Substitutions in a nanobody against a membrane-anchored ubiquitin-fold protein

The target is a membrane-anchored ubiquitin-fold protein from Magnoliopsida.

Target sequence: MAGEDLVELKFRLADGSDIGPSKYSSSTTVASLKEKILAQWPKDKENCPKTIQDVKLINAGKILENNRTLAESRLPVGECPGGVITMHVVLRLPLSDKKNEKQQNDSPKKSSCSCTIL

Starting nanobody, numbered sequentially along the chain: EVQLVESGGGVVQPGGSLRLSCAASGFTDGSYDEYWYRQAAGIERELIAYILDGGYAVYVDSVKGRFTISRDNSENTMYLQMNSLRAEDTGLYYCARLTYSDSSSSSGDGDELHWGQGTLVTVSS

Nothing here is measured; all structures and binding effects are computed predictions.

1. Do G54N, Y56R and V58A in CDR2, with S107P in CDR3, make this nanobody a weaker binder? The starting design has no reliable placement on the target, so the old residues' contacts are unknown. Prediction: No, binding is about the same. The variant cannot be placed either, and the starting sequence remains the working design, the best so far and the base for the next round.

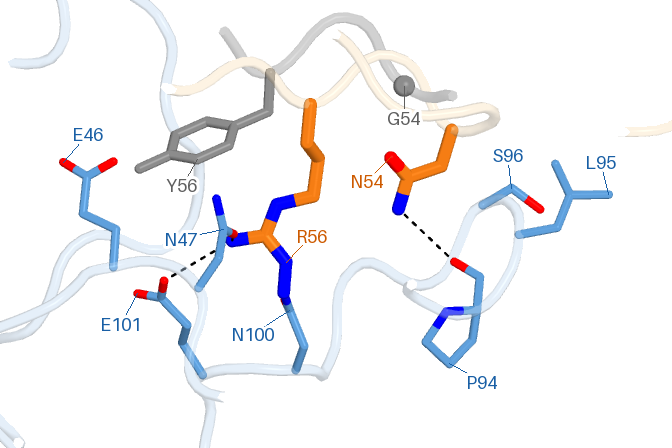
Y56R and G54N near target N47, P94 and L95, with old side chains in gray, new ones in orange and target residues in blue. In every panel, a dashed line is a polar contact in that particular model; some don't hold up in repeat predictions, and the text doesn't count them.

2. How do V58W in CDR2 and S106N and D111L in CDR3 change binding? Prediction: They erode it and are dropped. The set adds hydrophobic bulk and removes a negative charge, but there is no dependable structure to show which change matters.

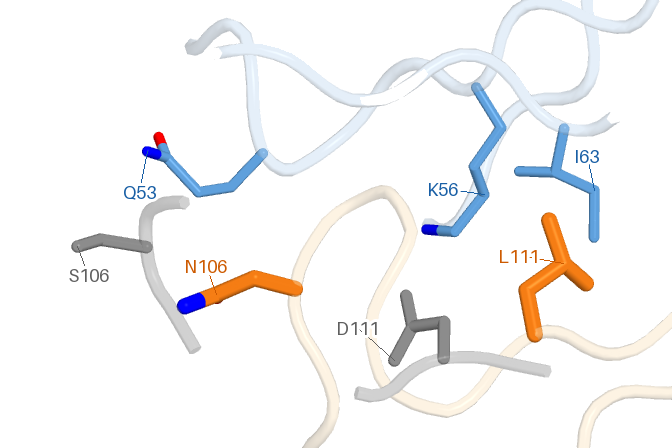
D111L and S106N with target Q53, K56 and I63.

3. Is pairing S31Y in CDR1 with D109E in CDR3 bad news for binding? Prediction: No, it is neutral news. An added aromatic ring and a longer acidic side chain leave the binding mode unresolved, and neither is kept.

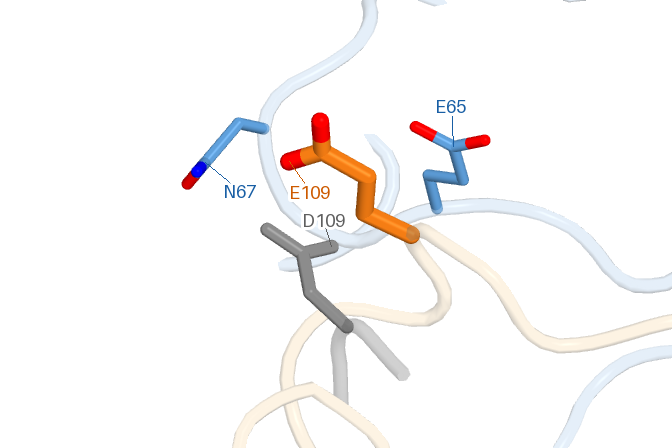
D109E with target E65 and N67.

4. Does G54N on its own weaken binding? Prediction: No, binding is essentially unchanged. Replacing this flexible CDR2 glycine with an amide that can form hydrogen bonds is not enough to settle the nanobody on the target. The working design stays as it is.

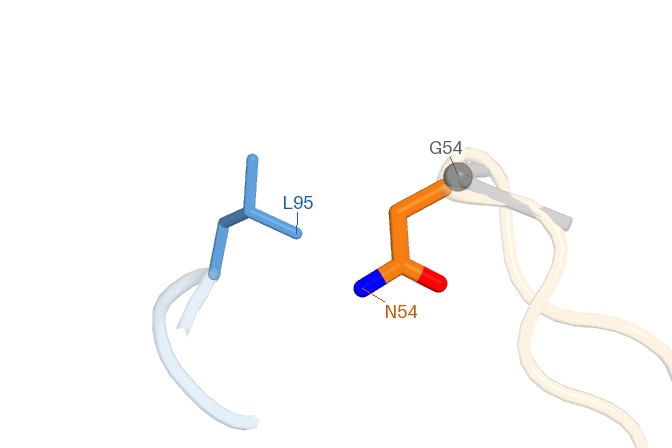
G54N near target L95, with the old binder superimposed on the new pose.

5. What happens to binding with Y35R in CDR1, Y50F and Y56I in CDR2, and S106D in CDR3? Prediction: It declines, and the set is discarded. Tyrosines offer both a broad ring and a hydroxyl, so replacing three may remove useful binding surface, though no contacts are available to confirm this.

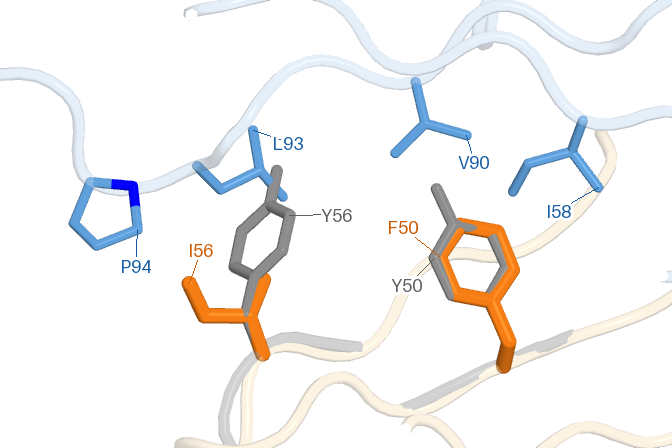
Y50F and Y56I with target I58, V90, L93 and P94, the old binder overlaid on the new pose.

6. Does G30D, which puts an acid in place of a CDR1 glycine, spell trouble for binding? Prediction: No, it makes little difference. Where the nanobody sits remains uncertain, and the substitution is not carried forward.

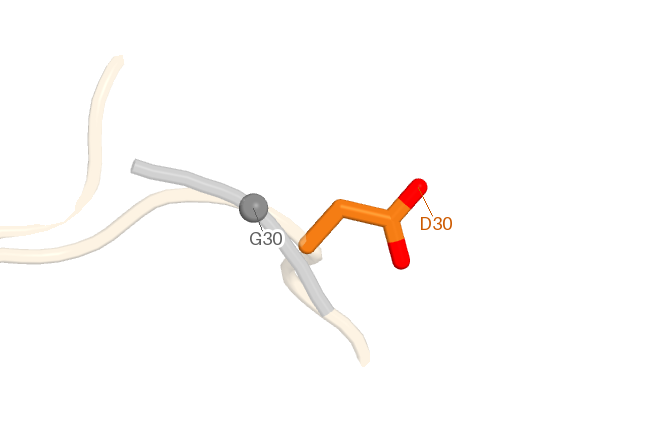
G30D, with no target residue near enough to be drawn.

7. Does Y100E in CDR3 make the nanobody a weaker binder? Prediction: Yes, weaker, so Y100 stays. The cost belongs to this single substitution, but without a trustworthy pose it could reflect either the lost ring or the added charge.

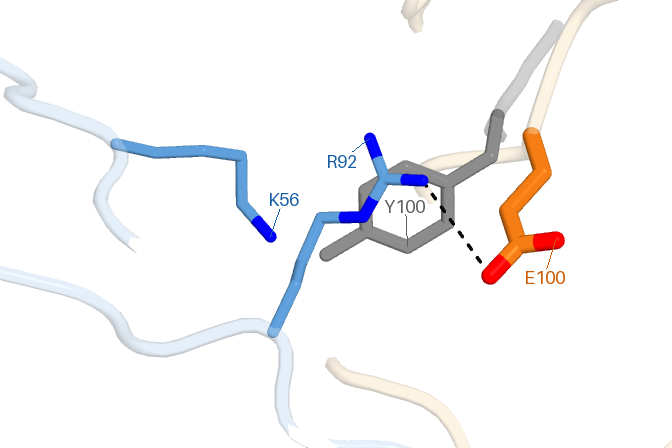
Y100E with target K56 and R92.

8. Briefly, how does Y35F in CDR1 affect binding? Prediction: It leaves binding much as it is and is not adopted. Phenylalanine keeps the ring and loses only the hydroxyl. That seems tolerable here, although a design with no settled interface says little about the hydroxyl's worth.

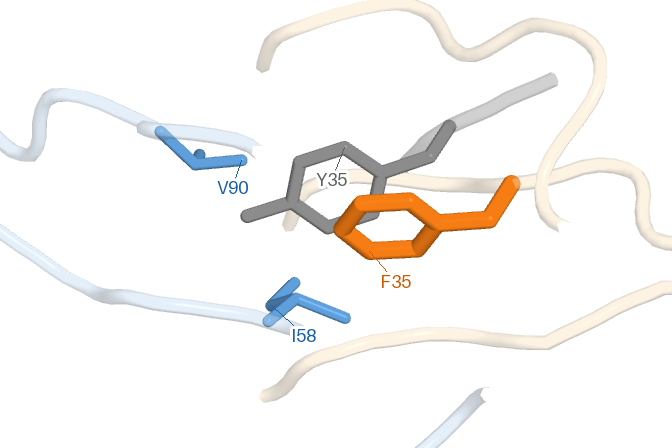
Y35F with target I58 and V90.

9. Is D109E bad news when it comes alone? Prediction: No, it is neutral, as it is alongside S31Y in round 3. Glutamate carries the same charge one carbon farther out, a modest change that may explain the flat result. The working design keeps D109.

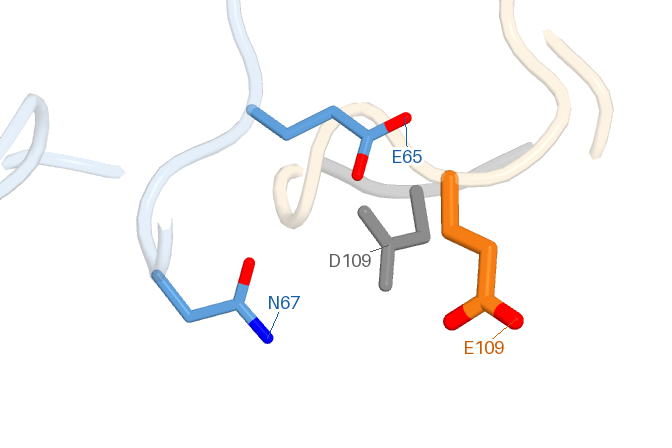
D109E beside target E65 and N67.

10. Do L52F in CDR2 and Y100E, D109N and D111Q in CDR3 weaken binding? Prediction: Yes, and all four are set aside. Y100E is unfavorable alone and is therefore a plausible contributor. With no credible placement, the larger side chain at 52 and the two acid-to-amide swaps cannot be judged.

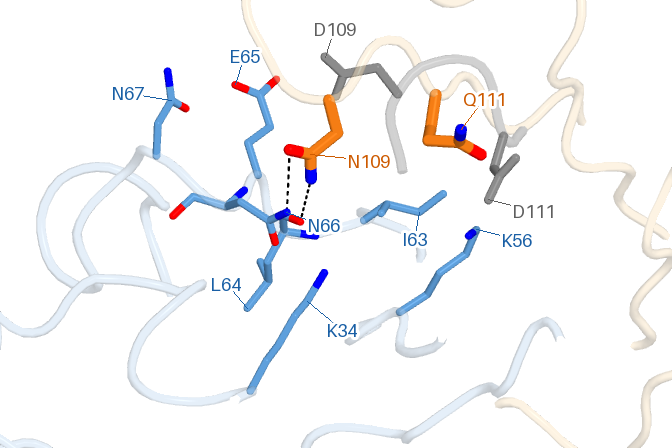
D109N and D111Q among target K56, I63, E65 and N66.

11. How do L52I, G54N and Y56R in CDR2, together with S105G in CDR3, change binding? Prediction: They boost it, and this variant becomes the working design. The nanobody now takes a defined position, with CDR2 along a target loop. Binder I52 rests against target R92, and binder R56 against target L93. Binder N54 hydrogen-bonds to the backbone of target L93 and lies against target L95, while binder G105 only grazes target Q53 and K56. G54N and Y56R bring no gain in round 1, so the branched isoleucine or the flexible glycine may be what lets them engage, but no substitution can take sole credit.

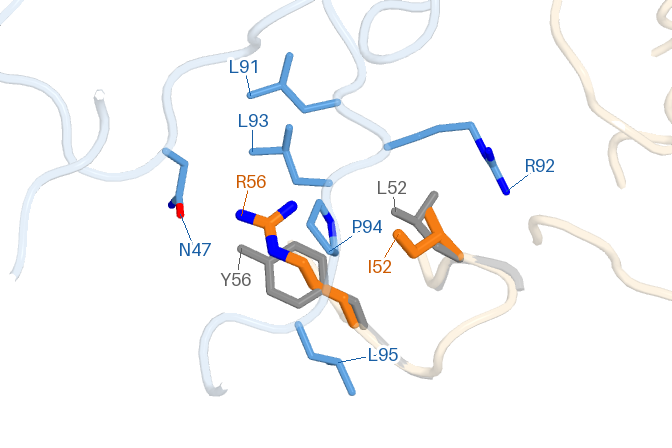
Y56R and L52I with target N47, R92, L93 and L95, the old binder superimposed on the new pose.

12. Are D33E and S106M bad news for binding? Binder D33, in CDR1, lies against target R92 and forms a salt bridge with it, while S106 in CDR3 just brushes target Q53 and N66. Prediction: Yes, binding suffers, and the pair is rejected. The defined pose is lost. Since glutamate keeps the charge, the salt bridge may depend on aspartate's shorter reach, though a greasy methionine near polar residues could also be responsible.

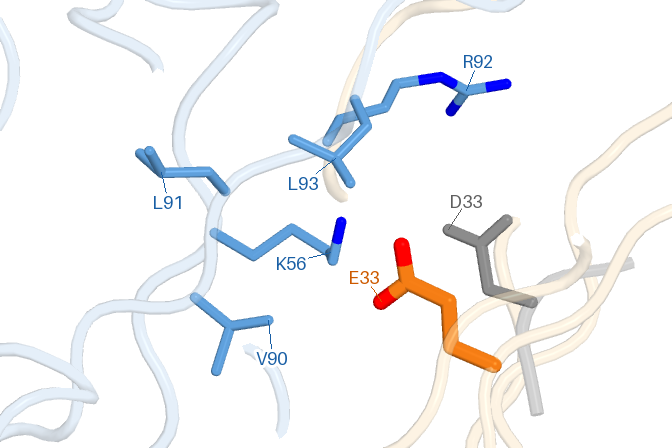
D33E with target K56, V90 and R92.

13. Do Y35F, Y50L and L98Y make for a weaker binder? Binder Y35 sits on target I58 and V90, both in strands. Binder Y50 covers target V90 and hydrogen-bonds to the backbone of target L91, and L98 in CDR3 meets target I63. Prediction: Yes, weaker, and the working design is unchanged. The variant has no reliable placement. Y50L removes a ring and a hydroxyl from a well-connected position, and tyrosine at 98 may be too bulky. Y35F is neutral in round 8, but that need not hold in a formed interface.

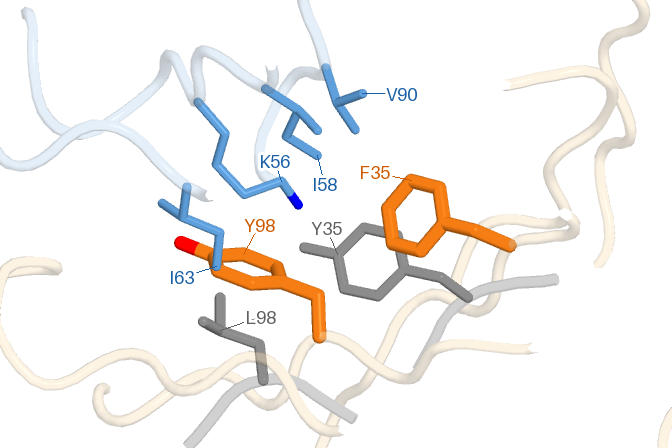
L98Y and Y35F with target K56, I58, I63 and V90.

14. In short, what do G55A and L98I do to binding? G55 in CDR2 makes only glancing contact with target L95, and binder L98 leans on target I63. Prediction: They erode it, and neither is retained. The pose again becomes uncertain. Glycine may permit a turn that alanine strains, or isoleucine's branch near the backbone may fit poorly at 98; this round cannot separate the two.

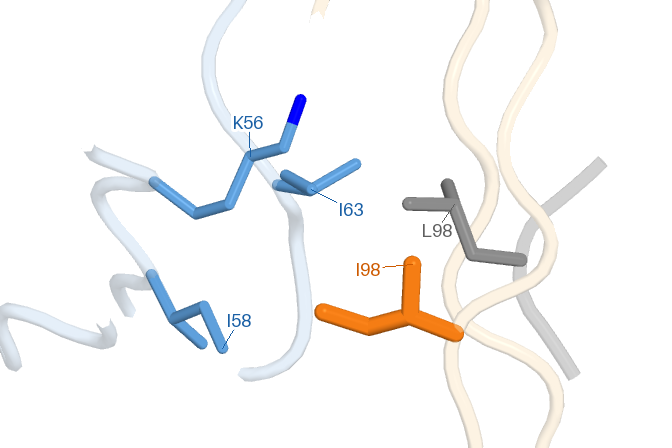
L98I with target K56, I58 and I63.

15. Is it bad news to combine R56Y, S106E, S107P and D109E? Binder R56 lies on target L93, and binder S106 skims target Q53 and N66. Binder S107 makes a backbone hydrogen bond to target N66, and binder D109 sits near the like-charged target E65. Prediction: Yes, binding suffers, and the set is dropped. No clear pose remains. Losing the arginine is one possible cause, and stiffening CDR3 while adding negative charge is another.

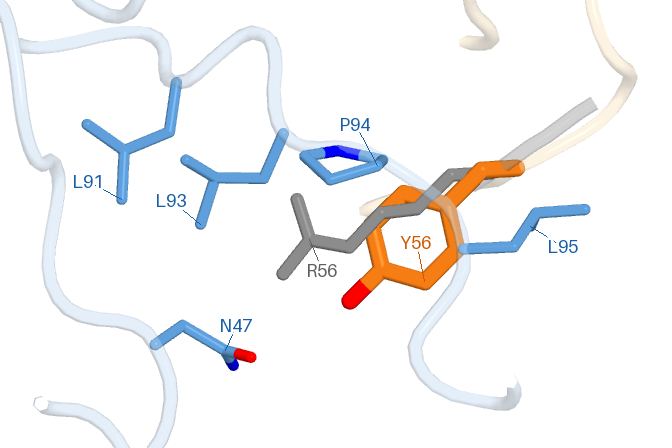
R56Y with target N47, L93, P94 and L95, the variant overlaid on the earlier design's pose.

16. Does V58A, which trims a CDR2 valine resting on target A14, weaken binding? Prediction: No, it strengthens binding and joins the working design. A58 itself hardly reaches target A14, but binder Y50 now packs there. Framework V60 gains a backbone-to-backbone hydrogen bond with target A14 and contact with target D15, while binder L113 loses its contact with target I63. The smaller side chain probably lets this target loop come closer. That fits the decline with the set containing bulky V58W, although V58A brings no gain amid the other changes of round 1.

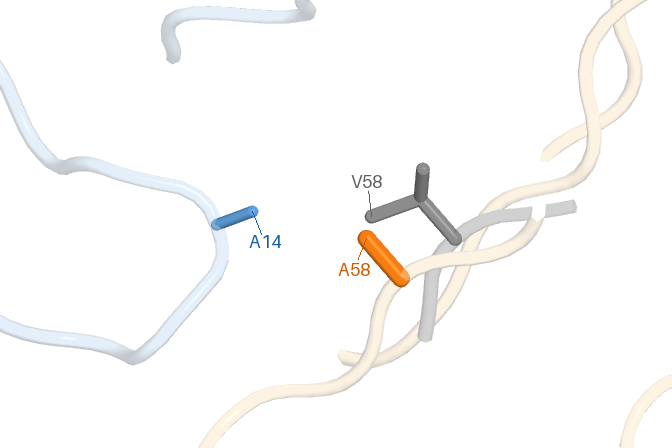
V58A beside target A14.

17. How do D29Y, L98G and S107P alter binding? D29 in CDR1 has no lasting target contact, binder L98 presses on target K56 and I63, and binder S107 shares a backbone hydrogen bond with target N66. Prediction: They boost it, and all three are carried forward. Neither Y29 nor G98 holds a steady contact, and P107 merely brushes target E65. The gains lie around target K56, which acquires a salt bridge with binder D33 and hydrogen bonds with binder Y35 and the backbone of binder T99. In exchange, binder D111 loses its salt bridge to that lysine, binder Y100 its hydrogen bond to target R92, and binder L113 its contact with target K62. Removing the leucine may give the lysine room to reach new partners. This fits the setbacks involving tyrosine or isoleucine at 98, but L98G is not tested alone.

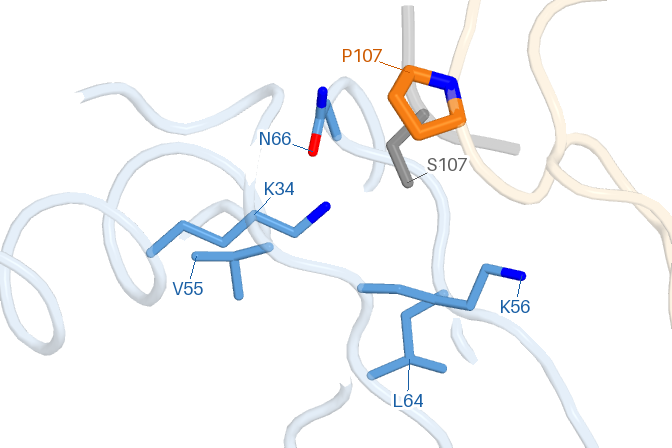
S107P with target K34, K56, L64 and N66.

18. Are S106E and G108D in CDR3 bad news for binding? Binder S106 now has no consistent target contact, and binder G108 only skims target I63. Prediction: No, good news: binding rises, and both enter the working design. E106 finds no steady partner, and D108 lightly touches target K56 and I63. Binder T99 loses its backbone hydrogen bond to target K56, and binder Y100 no longer rests on target R92. Extra negative charge near the lysine might help, but the contacts do not explain the gain.

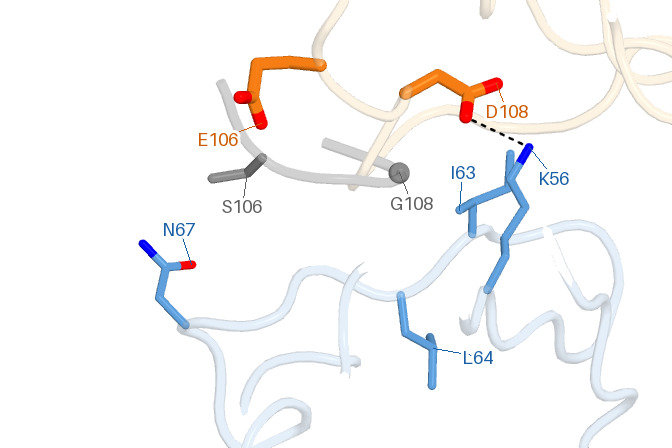
G108D and S106E with target K56, I63, L64 and N67.

The working design after round 18 is the best overall. It carries D29Y, L52I, G54N, Y56R, V58A, L98G, S105G, S106E, S107P and G108D. It is predicted to bind far better than the start, with moderate confidence in the modelled interface.

Final sequence: EVQLVESGGGVVQPGGSLRLSCAASGFTYGSYDEYWYRQAAGIERELIAYIIDNGRAAYVDSVKGRFTISRDNSENTMYLQMNSLRAEDTGLYYCARGTYSDSSGEPDDGDELHWGQGTLVTVSS

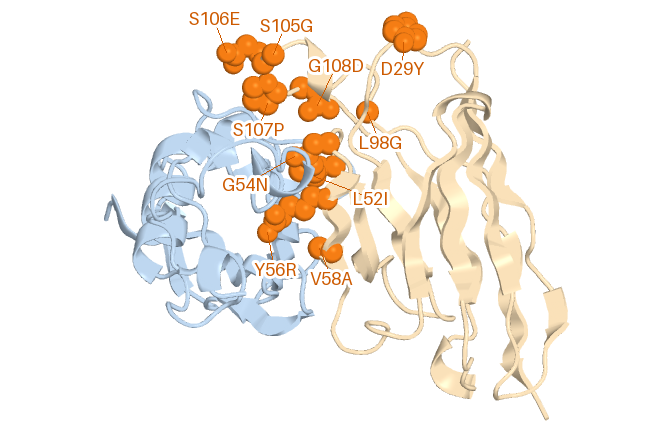
The whole final complex, with the target in pale blue, the binder in pale orange and side chains that differ from the start as orange spheres.

What does this target want from a binder? The predictions favor acids facing target K56 and R92. Binder D33 bridges both, with binder D102 also pairing with the lysine and D53 with the arginine. They favor tyrosines at binder 35 and 50, whose rings cover the hydrophobic strand residues I58 and V90 of the target while still offering hydrogen bonds.

Along the target loop from R92 to L95, the favored binder combination is branched I52 for packing, with amide-bearing N54 and long, basic R56 hydrogen-bonding to the target backbone. R56 also bonds to target N47. Backbone pairing holds other parts of the site: framework V60 and D61 meet target A14 and D15, and CDR3 G110, D111 and L113 meet target I63 or G61.

The predictions also favor a small side chain at binder 58 and, less certainly, at 98, apparently so that neighbors can engage. They disfavor Y100E, at least in the starting design. On the weaker evidence of combined substitutions, they argue against adding bulk at binder 55, 58 or 98, lengthening D33, removing the ring at 50, or returning R56 to tyrosine.